The target is the flagellar export chaperone FliS from Enterococcus italicus: MNYQNAQANYLANQILSASPNRLIELLFENAIKQTKLAEMAVEKQDILAIHTHLIKAQKIVSELQQSLNPEVNPELTNDLEALYEFIYQKLVTANINKESKSIQEAQKLLMELLETWQTIMVQQ

The starting binder is a nanobody (VHH): QVQLVESGGGLVQAGGSLRLSCAASGSILGKRMMGWYRQAPGKQRELVAAISRDEITYYADSVKGRFTLSRDNAKNTVYLQMNSLKPEDTAVYYCNVILGLEYWGQGTQVTVSS

The predicted pose of the binder on its target:
Amino acid sequence: MNYQNAQANYLANQILSASPNRLIELLFENAIKQTKLAEMAVEKQDILAIHTHLIKAQKIVSELQQSLNPEVNPELTNDLEALYEFIYQKLVTANINKESKSIQEAQKLLMELLETWQTIMVQQ
Amino acid sequence: QVQLVESGGGLVQAGGSLRLSCAASGSILGKRMMGWYRQAPGKQRELVAAISRDEITYYADSVKGRFTLSRDNAKNTVYLQMNSLKPEDTAVYYCNVILGLEYWGQGTQVTVSS
């Protein structure tokens, strides 16, 4: 079923038509955005901006972790819980060390998970 | 359709090593994140290691430093090198696609004696 872009333009309609899948997609997209901003901040050696964007990314990944419902699909939940925690720790490491490698790895994992999520949800 | 076949299990003494193999039909290994799971009797299946399409590796805390995950794209195979094995590593080991379909292979038994 195709829930159309026409519904996304209204605040009340977005709230009412926002599915768990759409909310999850937005969380992934925003986490990825924060990692890109953090990466740019590393290139500029802007310590405060690195911290700010990585903390935002960490909070978004925590929201993804909290969105899991083990009663619905425990194996899917266990996989995602392990992977979200792994990504979270890479963001923590990147923030401690102010370095690009862990940011880039977290970003690649988030992008791959988003792509997989979109593929799975289209089949519904 | 995708088929995943595990091999390389066996009986080994604590401190020993084994290398597990996961052979996949088709070209799925280069496109999807792959994982190794294990299930001991009466326990839930748990993810022990995963490798992304960009070769980023994850390890559960219980195996970190002892297990190494790698892949050979030419052979369409993923390997799990298990070193310093402990009796608590005893389980049936499975490979699958992360966030994959619900079907599982037969797995490969790993038994670590004390």

The site lies on the target's helices, where hydrophobic L76, L80, L83, F86 and L109 sit among acidic D79, E105, E112 and E115. The nanobody meets it with all three CDRs and framework Y37. Numbering is sequential along each chain, not by an antibody scheme. All structures and binding effects here are computed, not measured. Each round alters the template, meaning the best design so far.

## Round 1: L29->I, G100->F

Neither the binder's L29 in CDR1 nor its G100 in CDR3 has a steady target contact. The variant's affinity is estimated to be far higher than the starting design's, and it becomes the template.

I29 stays unengaged, but F100 lies against the target's T116, T119 and I120, and binder L101 now reaches target E75. Covering that patch with a ring probably explains the gain, though the changes are not tested apart.

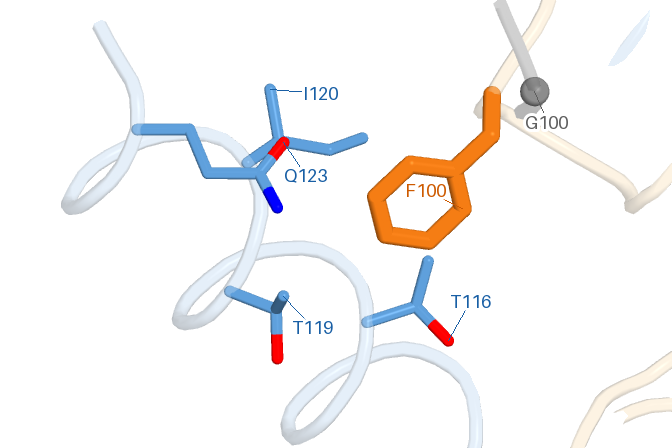
G100->F, with the old residue in gray, the new side chain in orange and the target's T116, T119, I120 and Q123 in blue. In every panel, a dashed line is a polar contact in that particular model; some don't hold up in repeat predictions, and the text doesn't count them.

## Round 2: S52->F, I56->L, L99->Q

In CDR2, S52 grazes the target's L109 and E112, while I56 rests on its F86, E105, K108 and L109. CDR3's L99 sits against target L76, L80 and T116. Predicted binding with these changes worsens sharply.

The variant cannot be placed reliably. A polar amide among leucines is a plausible cause, as is crowding at position 52.

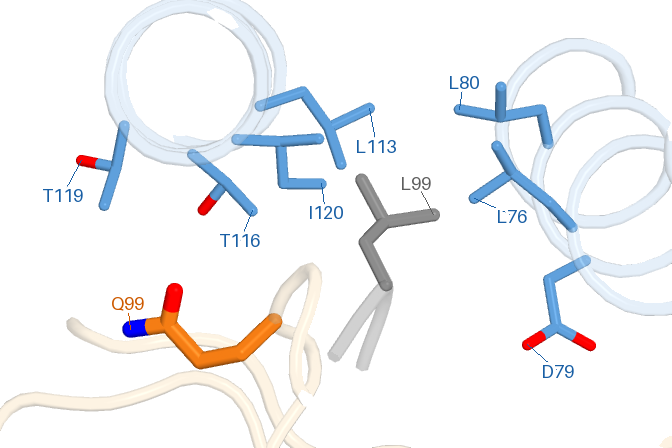
L99->Q near target L76, L80 and T116, with the variant laid onto the template's pose.

## Round 3: Y58->W, L101->V

The binder's Y58 in CDR2 covers target A82, L83 and F86, and its L101 touches target E75. We'd expect this variant to bind more weakly than the template.

W58 keeps A82 and F86 but loses L83, and the shorter V101 makes no steady contact. Binder F100 also leaves target T116 and T119, suggesting a looser CDR3 fit.

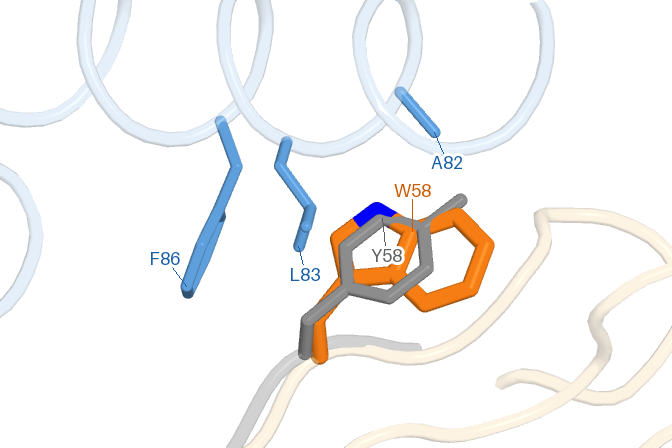
Y58->W beside target A82, L83 and F86.

## Round 4: T57->K, L99->R

CDR2's T57 only brushes target F86, while binder L99 occupies the target's L76 and L80 patch. Carrying these changes, the nanobody is predicted to be a much weaker binder than the template.

No dependable pose emerges. Although the target is acidic nearby, arginine at 99 would put a charge against leucines, which is probably costly.

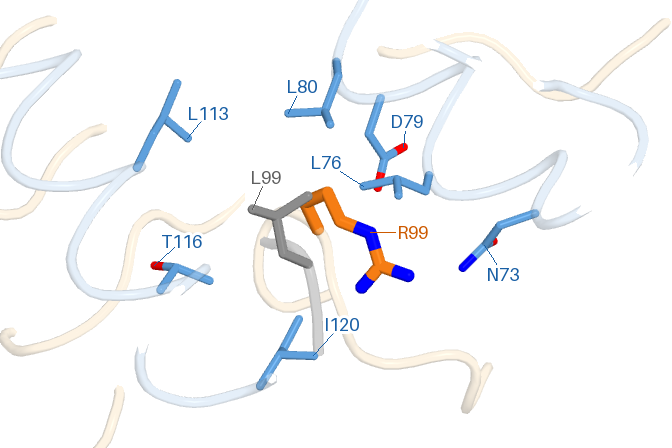
L99->R near target L76, D79, L80 and T116.

## Round 5: I29->L, M33->I, F100->L

Binder I29 has no steady partner. CDR1's M33 touches target L83 and E112, with a backbone hydrogen bond to E112, and binder F100 covers target T116, T119 and I120. If these changes were made, modelled binding would be badly compromised.

The binding mode is uncertain. Altering side chains that contact the target seems likelier to matter than restoring L29.

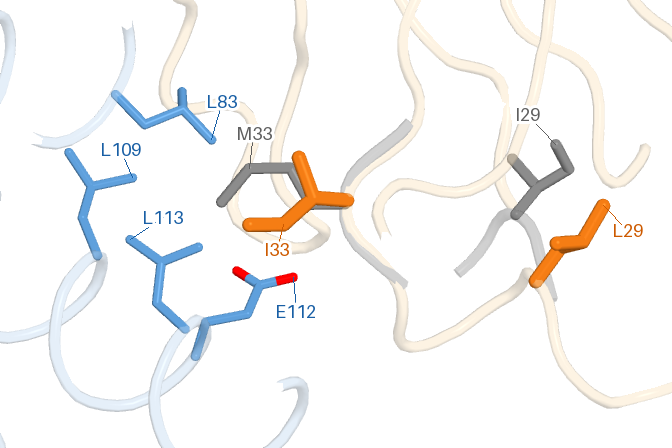
M33->I and I29->L, laid onto the template's pose, with target L83, L109, E112 and L113.

## Round 6: G30->I, M33->I, L101->K

CDR1's G30 makes no steady contact, binder M33 spans target L83 and E112, and binder L101 touches target E75. The thing to know is that these changes greatly weaken the predicted interaction.

I30 finds no partner. I33 touches target E112 and L113 but loses L83 and the backbone bond, perhaps because a branched side chain cannot follow methionine's path. K101 gains a salt bridge to target D79 and a hydrogen bond to E75's backbone. However, binder R45 loses its salt bridge to E75, and F100 leaves target T116.

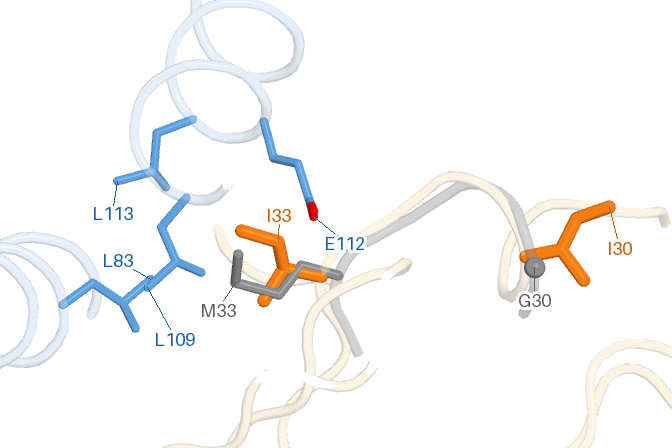
M33->I and G30->I, with target L83, L109, E112 and L113.

## Round 7: S52->L, L101->Y

The binder's small S52 skims target L109 and E112, and its L101 leans on target E75. The variant's affinity is estimated to be far below the template's.

Its placement is unresolved. Both replacements are larger, so crowding is possible, but there are no trustworthy contacts to confirm it.

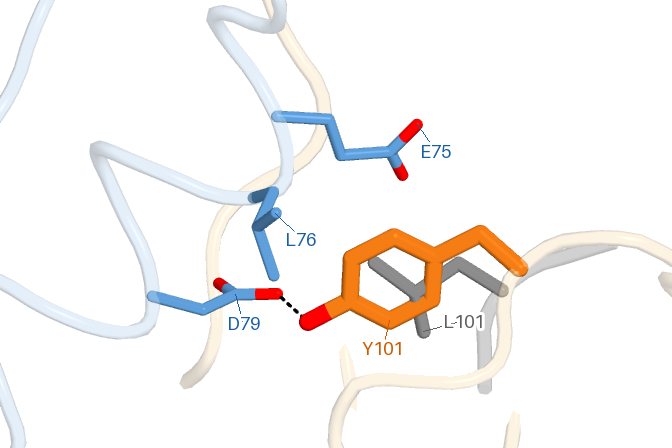
L101->Y near target E75, L76 and D79.

## Round 8: R32->A, M33->I, L101->S

CDR1's R32 lightly touches target E112 and T119, binder M33 meets target L83 and E112, and binder L101 meets target E75. Computed binding with these changes worsens greatly.

A32 and S101 lack steady contacts, and binder I56 loses target F86. I33 again gives up L83 and the backbone bond, although binder L47 and I98 pick up L83. M33->I recurs in large predicted losses, which makes it suspect, but it is never tested alone.

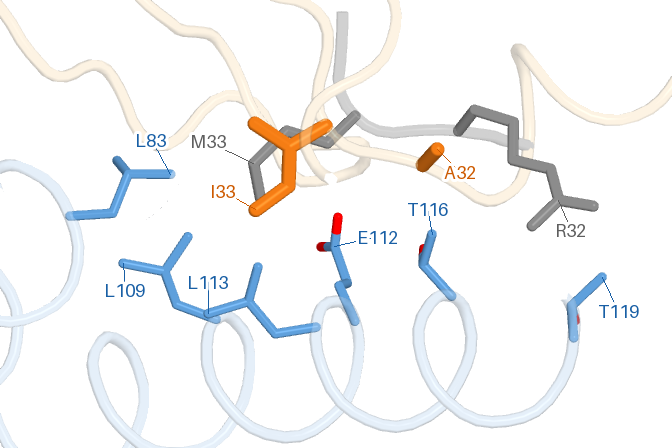
M33->I and R32->A, with target L83, E112, L113 and T119.

## Round 9: L99->F, L101->Q

Binder L99 nestles against target L76, L80 and T116, with L101 against target E75. We'd expect this variant to bind much more weakly than the template.

F99 keeps leucine's partners and adds target L113 and I120, while Q101 only grazes target D79. Binder F100 loses T116 and T119, so the extra ring may displace its neighbor. More contact at one position need not improve the whole interface.

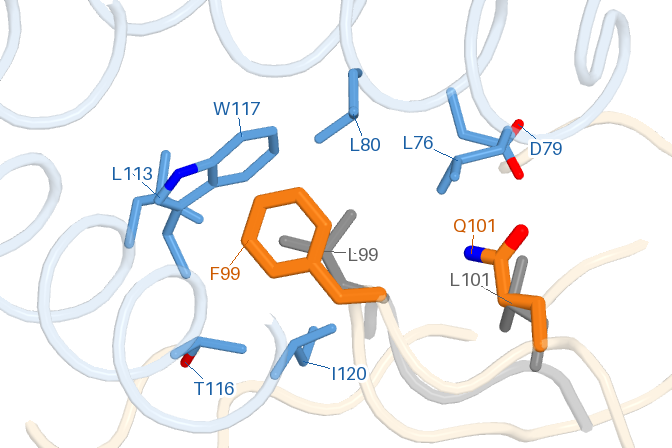
L99->F and L101->Q, with target L76, D79, L80, L113, T116 and I120.

## Round 10: R32->Y, F100->L

Binder R32 makes glancing contact with target E112 and T119, and binder F100 covers target T116, T119 and I120. Carrying these changes, the nanobody is predicted to bind less well than the template.

Y32 just brushes E112, and L100 keeps only T116. Leucine apparently covers less of this patch than a ring, though removing a positive charge near E112 may contribute.

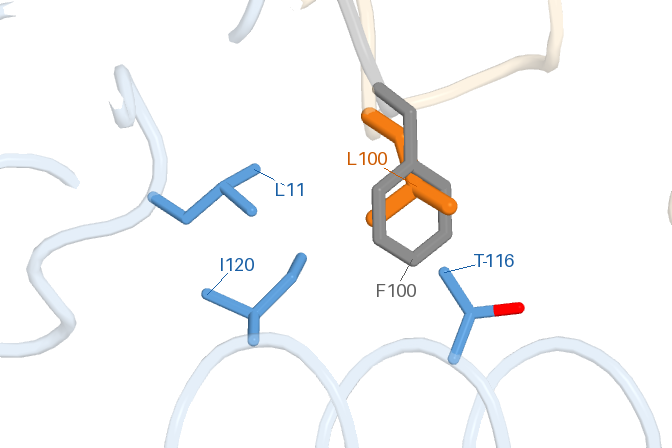
F100->L with target L11, T116 and I120, the template laid onto the new pose.

## Round 11: S52->R, D54->N

Binder S52 lies at the edge of target L109 and E112. CDR2's D54 touches target K108 but sits near the like charge of E112. If these changes were made, predicted binding would suffer severely.

The variant has no well-defined pose. Both changes should ease charge repulsion with E112, so arginine's bulk or the loss of aspartate beside K108 may outweigh that benefit.

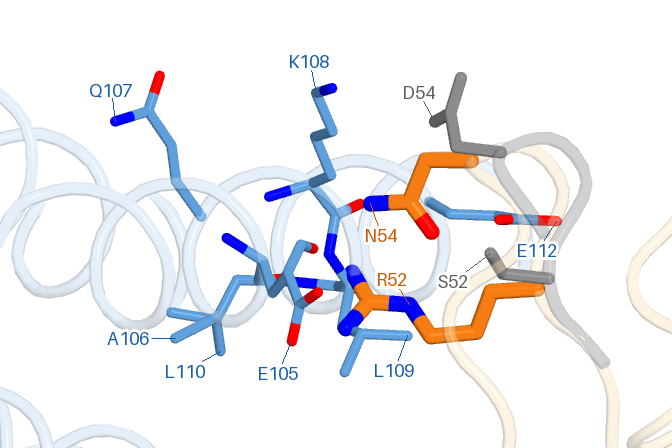
S52->R and D54->N, laid onto the template's pose, near target E105, K108, L109 and E112.

## Round 12: Y58->D, I98->L

Binder Y58 rests on target A82, L83 and F86, while CDR3's I98 grazes target L83 and T116. These changes are predicted to weaken the interaction greatly.

No convincing complex is found. Aspartate replaces a ring with a charge on a hydrophobic surface, a likely penalty, though L98 may share the blame.

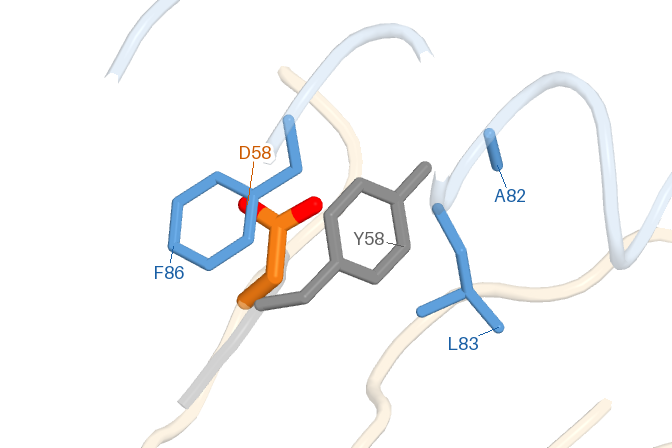
Y58->D beside target A82, L83 and F86.

## Round 13: S52->H, I98->Y

Both binder residues make only light contact, S52 with target L109 and E112, and I98 with target L83 and T116. The variant's affinity is estimated to be much lower than the template's.

The pose is again unreliable. Both positions may be too confined for rings, since light contact does not imply spare room.

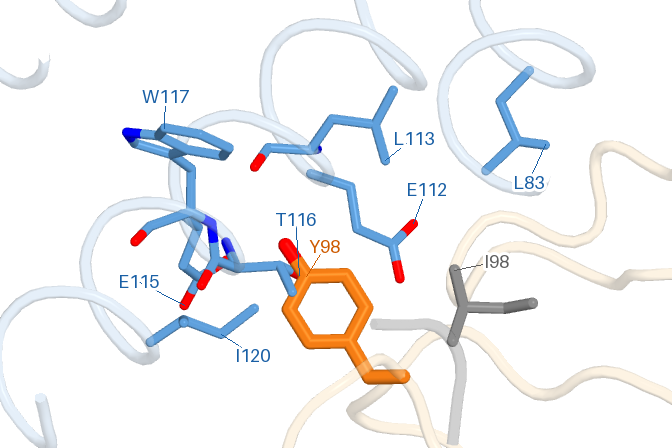
I98->Y, laid onto the template's pose, near target L83, L113 and T116.

## Round 14: L101->H, E102->N

In CDR3, L101 touches target E75 and E102 has no steady partner. Predicted binding with these changes improves, and the variant becomes the template.

H101 hydrogen-bonds to target D79, and binder L99 now touches D79 and bonds to it through the backbone. N102 stays unengaged but removes a negative charge from a loop facing acidic residues. Either change could help, and the lysine variant of round 6 shows that reaching D79 does not guarantee a gain.

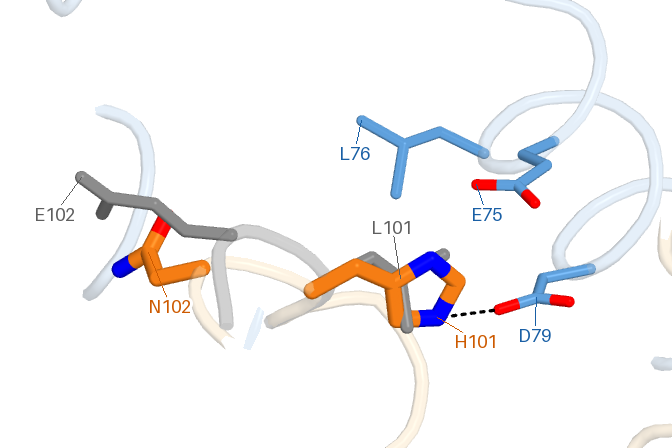
L101->H and E102->N, with target E75, L76 and D79.

## Round 15: E55->D, T57->V, I98->V

CDR2's E55 makes no steady contact, binder T57 brushes target F86, and binder I98 skims target D79, L83 and T116. We'd expect this variant to bind more strongly than the template, which it replaces.

D55 remains unengaged and V57 still only brushes F86, while V98 settles against D79. The smaller side chain may let CDR3 seat better, but the contacts explain little of the gain.

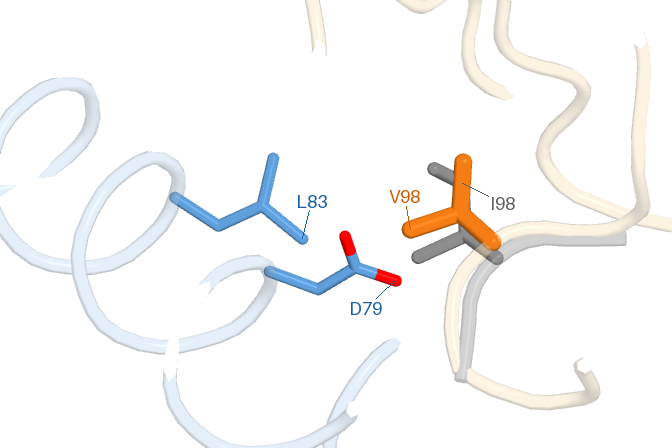
I98->V beside target D79 and L83.

## Round 16: I56->K, V98->L

Binder I56 lies against target F86, E105, K108 and L109, and binder V98 against target D79. Carrying these changes, the nanobody is predicted to bind far more weakly than the template.

It cannot be positioned with confidence. Lysine might pair with E105, but it would put a charge near K108 and suit F86 and L109 poorly. L98 also adds back bulk in a different shape.

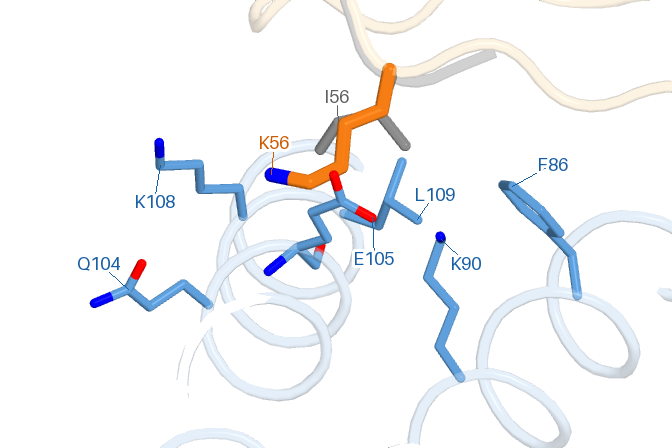
I56->K, laid onto the template's pose, near target F86, E105, K108 and L109.

## Round 17: R53->F, F100->V

CDR2's R53 touches target E112, bonds to it through the backbone and forms a salt bridge with target E115. Binder F100 now rests on target T119 and Q123. If these changes were made, modelled binding would be heavily compromised.

F53 keeps the E112 contacts but cannot form the salt bridge, and V100 only grazes target T116 and I120. Binder L99 stops resting on target D79, and H101 loses a hydrogen bond to target E75. Both changes probably cost something.

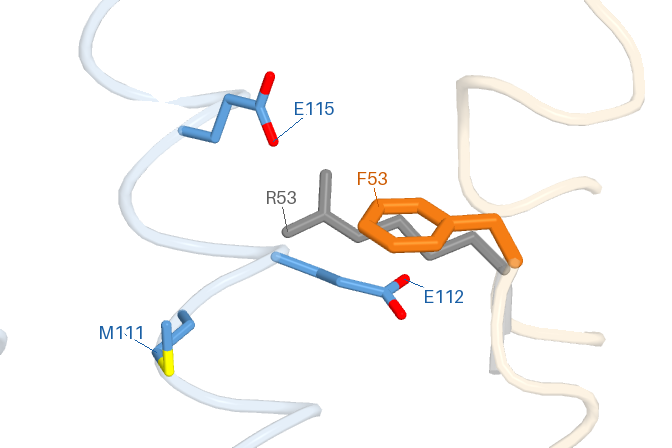
R53->F beside target M111, E112 and E115.

## The final design

The best design comes from round 15: QVQLVESGGGLVQAGGSLRLSCAASGSIIGKRMMGWYRQAPGKQRELVAAISRDDIVYYADSVKGRFTLSRDNAKNTVYLQMNSLKPEDTAVYYCNVVLFHNYWGQGTQVTVSS

It carries L29->I, E55->D, T57->V, I98->V, G100->F, L101->H and E102->N. Its predicted binding is far better than the start's, with a confidently modelled interface.

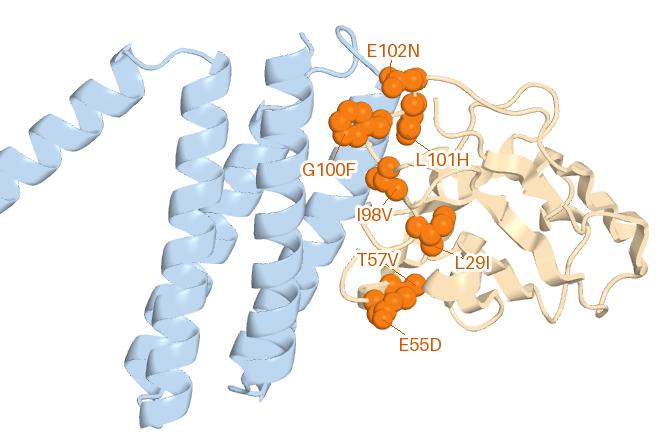
The final complex, with the target pale blue, the binder pale orange and side chains that differ from the start as orange spheres.

## What the target wants

The predictions favor closely fitted hydrophobic side chains on the binder: L99 against target L76 and L80, F100 over target T116 to Q123, Y58 on target A82 and F86, I56 between target F86 and L109, and flexible M33 on target L83.

The target's acidic residues call for polar partners. Its E75 and D79 accept hydrogen bonds from the binder's H101, with W104 also serving E75, and Y37 and the L99 backbone serving D79. Target E112 takes backbone bonds from binder M33 and R53, and R53 pairs with target E115.

On the binder, the predictions argue against enlarging S52, putting leucine or a ring at 98, shrinking F100, branching position 33, or placing charges at 56, 58 or 99. Position 99 also fares poorly with glutamine or phenylalanine. Every change is tested alongside others, so each of these preferences remains an inference.